# Pairing a minibinder with the strand edge of a bacterial DNA binding protein

An exposed β-strand poses a chemical problem: its backbone offers hydrogen bonds that almost any sequence can satisfy, so a binder must distinguish itself through side chains. On this bacterial DNA binding protein, those side chains faced a mixture of aromatic, aliphatic and charged groups. All structures and outcomes described here were computed, and none was measured.

Target sequence: MYMLNAFSANMLAEFPVSVRFTEISATTMAELAQESVSAVGHADTAALFSTILGVKVPCNRVSVTLKSGENALLGQYSGPRLPEGATTLPEGASIKWVLVNVF

Starting 78-residue minibinder: QTKTYEIHFYAGIEALEEAIEAAENSKFVFAVPKEEEPNASEAISKILNGEKSEKPSKEELERILKSGGIIIIAEELN

Modelled complex:
Amino acid sequence: MYMLNAFSANMLAEFPVSVRFTEISATTMAELAQESVSAVGHADTAALFSTILGVKVPCNRVSVTLKSGENALLGQYSGPRLPEGATTLPEGASIKWVLVNVF
Amino acid sequence: QTKTYEIHFYAGIEALEEAIEAAENSKFVFAVPKEEEPNASEAISKILNGEKSEKPSKEELERILKSGGIIIIAEELN
Repeated sequence: MYMLNAFSANMLAEFPVSVRFTEISATTMAELAQESVSAVGHADTAALFSTILGVKVPCNRVSVTLKSGENALLGQYSGPRLPEGATTLPEGASIKWVLVNVF
Repeated sequence: QTKTYEIHFYAGIEALEEAIEAAENSKFVFAVPKEEEPNASEAISKILNGEKSEKPSKEELERILKSGGIIIIAEELN
């Protein structure tokens, strides 16, 4: 199961398709992420996720495809552009932790 | 406690009738042209933030599907 920093329709193998997005707590995400494979492609974002979750999320630039029956983890960042080397949330920024289920 | 969205992605003109019917029943309808498409991440971000859309007309849905774009329709499950 991949850990994502962004969801894109290009990840979907076929159309039509339905995707369930469920907001979850950072605690629940940290539990699920321990067995995940990182697909977070920016080092600053990976470091930020690692700090917030207390789990190692390495930077790993890969292409992801999700088929029906597959799941993923998503961290949706909202806020100003991350400063170089940032490991904590900037003021006014947030992350939504989301479980992704493809049907 | 937690919000859940079920998001439906339609592509191709053959999906038009299903997309029209789904759009009538939803507050979250986005028509994403092919030139803006490959990510559609803005529409997904708006849905996750609870931002409603101005609902596209049937003609716009048809135009977008014919041009290789996608229709994104969500419902909140709670």

The binder's first strand paired with the target's Val17, Val19 and Phe21, while its second helix lay against the target's Phe7 and Phe21. Each design was made from, and compared with, the best so far, called the incumbent. Substitutions always refer to the binder.

## The paired strand and its flanks

The design combining p.Ile7Tyr and p.Leu48Tyr was predicted to be damaging. Tyr7 kept the backbone bond to target Val19 and the packing on target Phe21. In the helix, however, Tyr48 lost leucine's contact with Phe21 and only grazed target Lys96. Two added rings may have fitted poorly here, though neither was tested alone.

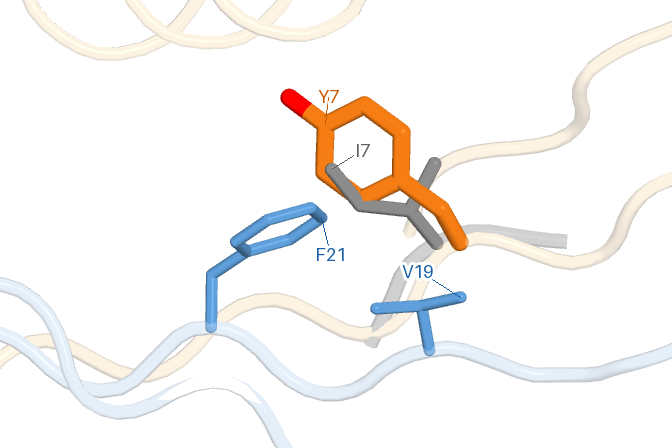
The p.Ile7Tyr site beside target Val19 and Phe21, with the old side chain gray, the new one orange and target residues blue. Dashes in these pictures mark polar contacts in a single prediction; the text counts only contacts that most of the models share.

With p.Ala11Trp and p.Leu77Gln, predicted affinity fell. In the loop after the strand, Trp11 met target Phe15 just as alanine had, finding no new partner for its larger surface. Gln77 gave up a marginal contact with target Arg20. These small differences left the cause unclear.

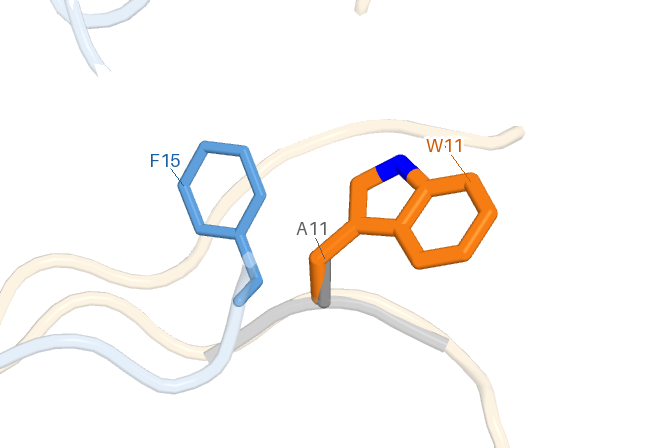
The p.Ala11Trp substitution next to target Phe15.

The helix substitution p.Ala40Glu was predicted to be neutral, and the starting design remained the incumbent. Alanine had scarcely reached target Ala9, whereas glutamate packed on target Ser8 and Ala9 and hydrogen-bonded to both. The cost of stripping water from a carboxylate may have offset those bonds.

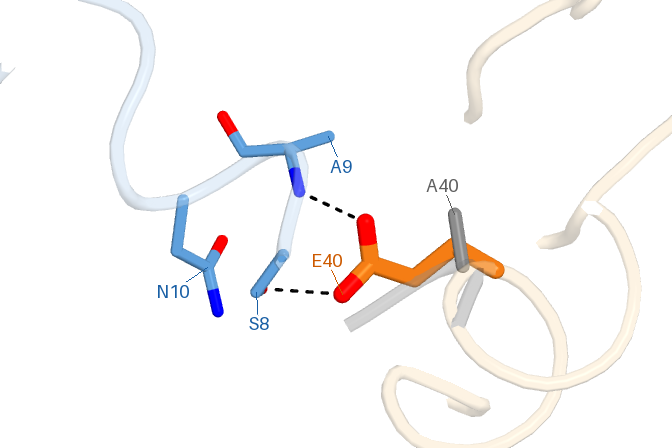
The p.Ala40Glu substitution with target Ser8, Ala9 and Asn10.

Together, p.Thr4Asn and p.Glu6Tyr were inferior by the score. Asn4 still touched target Thr22 but lost threonine's packing on target Arg20. Tyr6 exchanged a salt bridge with Arg20 for packing on the target's Ser18, Arg20 and Phe103. Asparagine favors strands less than threonine does, which may have contributed.

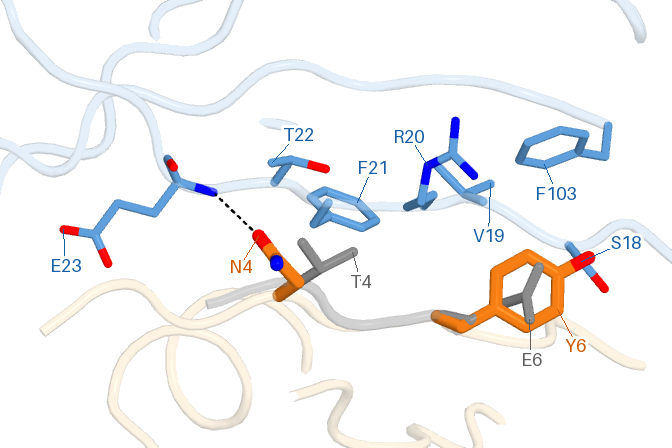
The p.Thr4Asn and p.Glu6Tyr substitutions opposite target Ser18 through Glu23 and Phe103.

Predicted affinity decreased sharply with p.His8Trp and p.Phe9Leu. Trp8 rested on target Ser18 without histidine's hydrogen bond. Phe9 had packed among the target's Leu12, Phe15, Val17 and Val19; leucine reached only Leu12 and Phe15, and the backbone bond to Val17 disappeared. Both changes plausibly loosened this end of the strand.

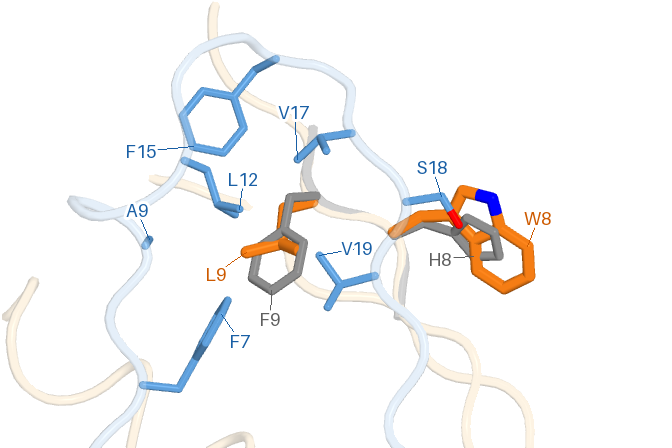
The p.His8Trp and p.Phe9Leu substitutions near target Leu12, Phe15, Val17, Ser18 and Val19.

On its own, p.Glu6Ile was predicted to be advantageous, and this design became the incumbent. The salt bridge to target Arg20 gave way to packing on Arg20 and target Phe103, while binder Tyr10 gained contact with target Pro16. Exposed salt bridges often contribute little, and a strand-favoring hydrophobic residue probably made better use of arginine's aliphatic stem and the neighboring ring.

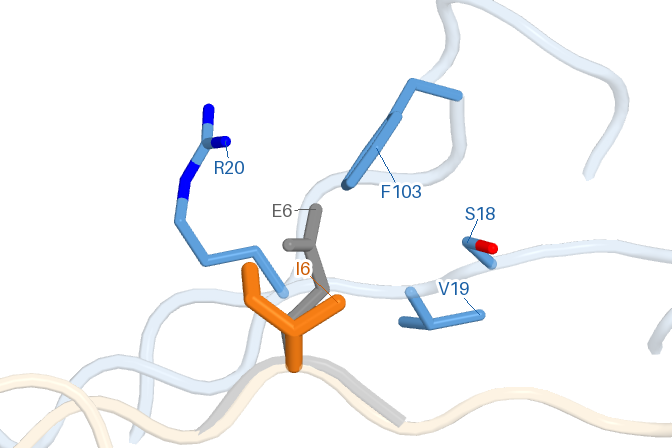
The p.Glu6Ile substitution facing target Arg20 and Phe103.

## The second helix and the loop before it

Predicted affinity held level with p.Pro38Ala, which was not retained. Neither residue at this loop position touched the target consistently. Binder Glu37 gained a hydrogen bond to target Asn10, without evident benefit.

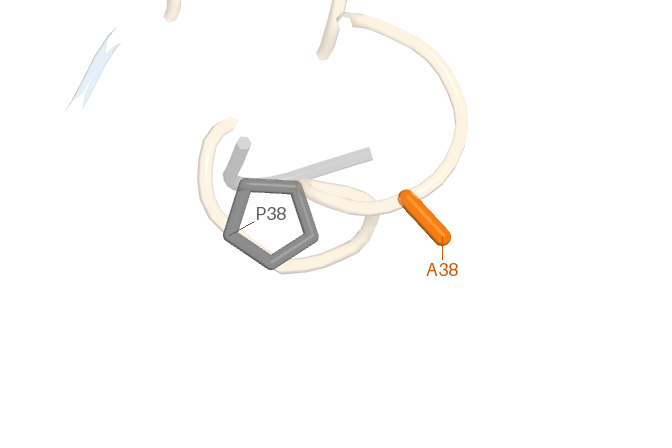
The p.Pro38Ala site, with the old binder laid onto the new pose and no target residue close enough to draw.

A design carrying p.Ser41Leu was predicted to be deleterious. Serine had only brushed target Phe7, while leucine packed on the target's Ala6, Phe7 and Ser8. The added contacts did not explain the decline, although a bulkier side chain may have crowded the helix against this loop.

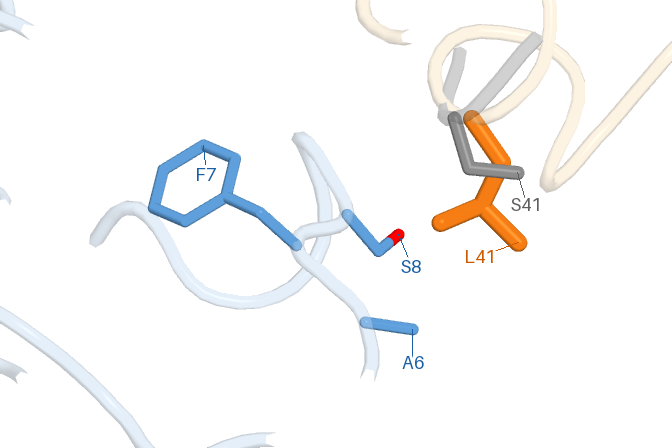
The p.Ser41Leu substitution against target Ala6, Phe7 and Ser8.

## Aromatic and branched positions along the strand

The pair p.Thr4Trp and p.Phe9Ile was far inferior by the score. Trp4 packed on target Thr22 instead of Arg20. Ile9 preserved the backbone bond to target Val17 and contact with Val17 and Phe15, but lost target Leu12 and Val19. Incomplete filling of this hydrophobic patch was a likely contributor, though the tryptophan could have shared the blame.

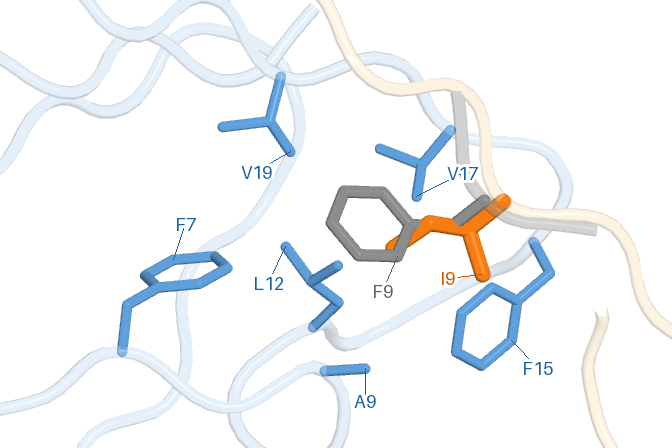
The p.Phe9Ile substitution among target Leu12, Phe15, Val17 and Val19.

Introducing p.Ile7Pro with p.Asn39Ser made predicted affinity fall steeply. Position 39 had no stable target contact before or after. Pro7 still touched target Phe21, added packing on target Val19 and kept a backbone bond to it. Proline lacks an amide hydrogen and restricts the backbone, however, so it probably strained the strand pairing.

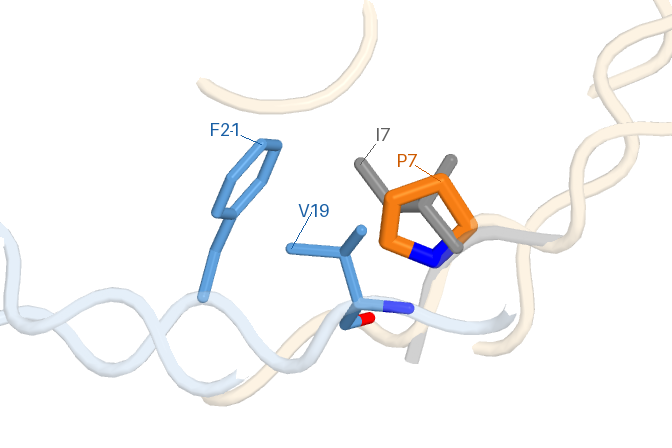
The p.Ile7Pro substitution beside target Val19 and Phe21.

The combination of p.Tyr5Trp and p.Ala40Ser was predicted to be beneficial, and both were carried forward alongside Ile6. Trp5 kept tyrosine's backbone bond to target Phe21 and showed no new contact. Ser40 formed a hydrogen bond to the backbone of target Ala9, and binder Ser41 settled against target Ser8. Glutamate had also bonded to that backbone without benefit, so either an uncharged hydroxyl did so more cheaply or the tryptophan helped in a way the contacts did not reveal.

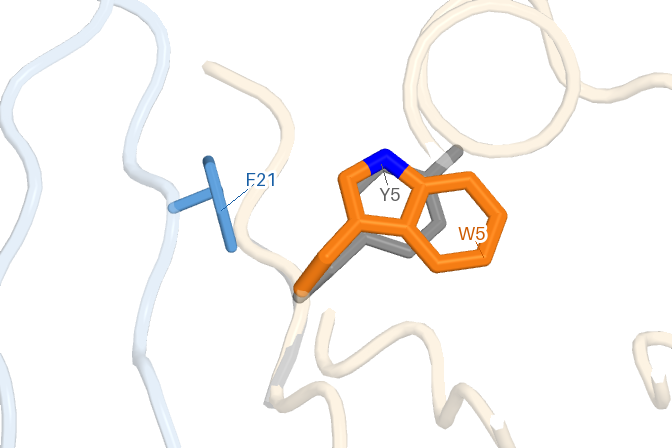
The p.Tyr5Trp substitution next to target Phe21.

## Where helix and strand met the target's phenylalanines

With p.Ala11Pro and p.Ile44Arg, predicted affinity decreased greatly. Pro11 maintained alanine's contact with target Phe15. Arg44 kept isoleucine's packing on target Phe7 and Phe21, added target Ala6, and hydrogen-bonded to target Gln76 and the Phe7 backbone. Burying a charge in this hydrophobic spot may have cost more than the bonds repaid, or proline may have distorted its loop.

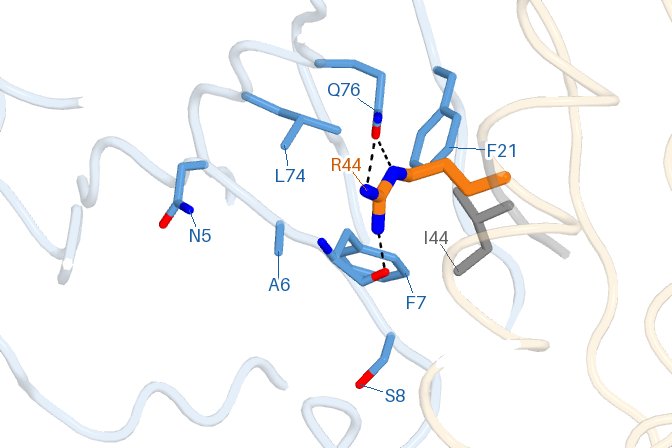
The p.Ile44Arg substitution near target Phe7, Phe21 and Gln76.

The conservative pair p.Ile6Met and p.Ile44Leu was predicted to be tolerated but did not displace the incumbent. Met6 retained target Arg20 and Phe103 and added target Ser18. Leu44 stayed on target Phe7 and Phe21, although binder Leu48 lost contact with the latter. Both positions appeared to accept another nonpolar side chain of similar size.

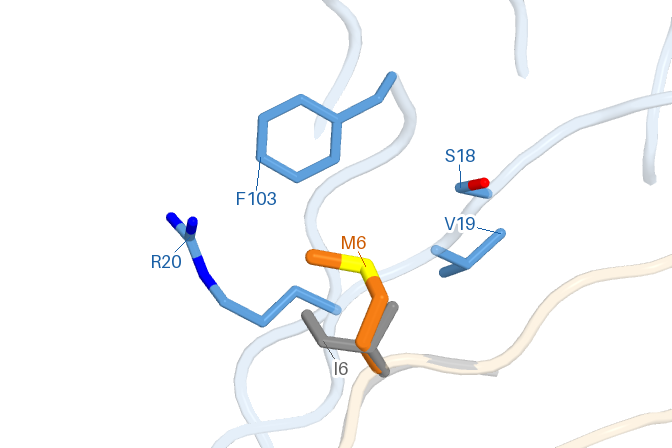
The p.Ile6Met substitution with target Ser18, Arg20 and Phe103.

Shortening a strand residue through p.Ile7Val left predicted affinity essentially unchanged, and isoleucine stayed. Valine preserved the backbone bond to target Val19 and the packing on target Phe21. A compact β-branched residue seemed sufficient here.

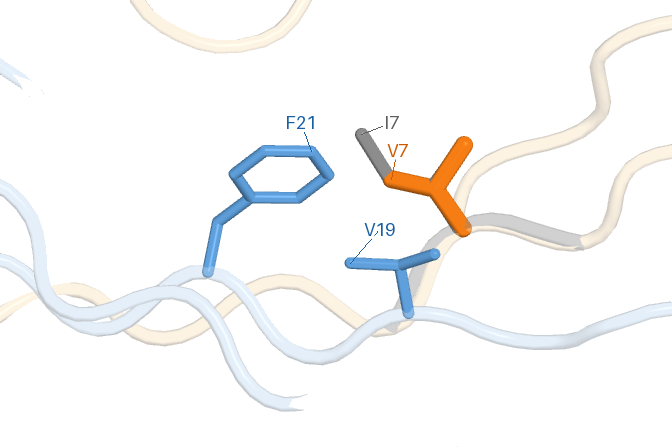
The p.Ile7Val substitution beside target Val19 and Phe21.

## The polar rim and the strand's hydrophobic contacts

The substitution p.Ser45Gln was predicted to be neutral and was not kept. Serine in the helix had hardly reached target Gln76; glutamine packed on it and hydrogen-bonded to target Ser78 and the backbone of target Tyr77. These bonds perhaps just replaced ones made with water.

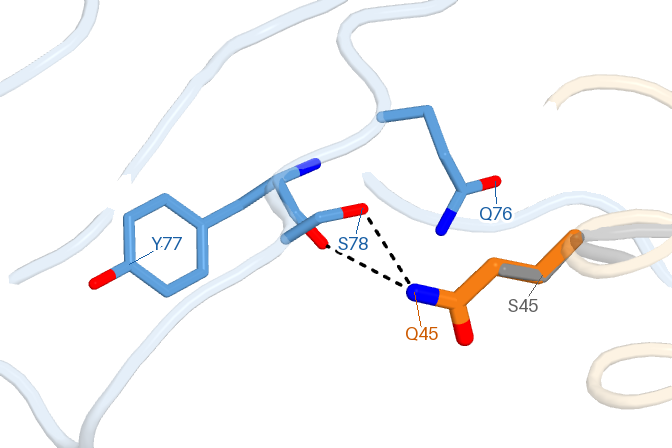
The p.Ser45Gln substitution near target Gln76, Tyr77 and Ser78.

Predicted affinity fell with p.Trp5Lys and p.Phe9Val. Lys5 kept the backbone bond to target Phe21. Val9 retained its own to target Val17 and still touched target Leu12 and Phe15, but lost phenylalanine's packing on the target's Ala9, Val17 and Val19. Binder Ile70 also lost contact with Phe15. The smaller side chain probably left the patch underfilled, though the lysine's effect could not be separated.

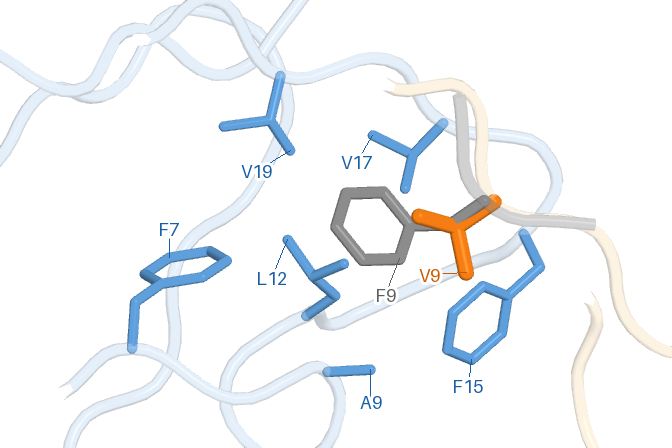
The p.Phe9Val substitution among target Ala9, Leu12, Phe15, Val17 and Val19.

## What the target wanted from a binder

The best design carried p.Tyr5Trp, p.Glu6Ile and p.Ala40Ser. It was far superior to the start by the score, and its interface was predicted with confidence.

Final sequence: QTKTWIIHFYAGIEALEEAIEAAENSKFVFAVPKEEEPNSSEAISKILNGEKSEKPSKEELERILKSGGIIIIAEELN

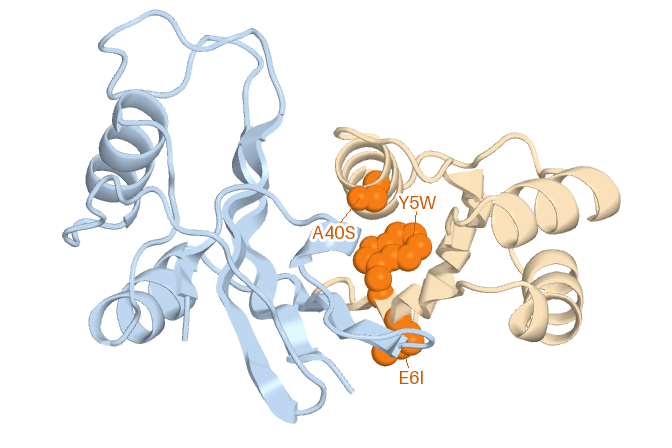
The whole final complex, with the target pale blue, the binder pale orange and side chains that differ from the start as orange spheres.

The predictions favored an intact binder strand, with positions 3, 5, 7 and 9 bonded to the backbone of the target's Glu23, Phe21, Val19 and Val17. They favored isoleucine or methionine at binder position 6, against target Arg20 and Phe103, and isoleucine or valine at 7. Phenylalanine appeared best at 9: every design with an aliphatic replacement fared worse, although each carried a second substitution. Binder Thr4 and His8 were likewise replaced only in unsuccessful pairs.

In the binder's helix, the predictions favored aliphatic residues at 44 and 48 against target Phe21, and small residues at 40 and 41, with Ser40 sharing its credit with Trp5. They argued against leucine at 41 and, less directly, against proline within the strand, a charge at 44 and tyrosines at 7 and 48. Extra hydrogen bonds at the rim did not by themselves raise predicted affinity.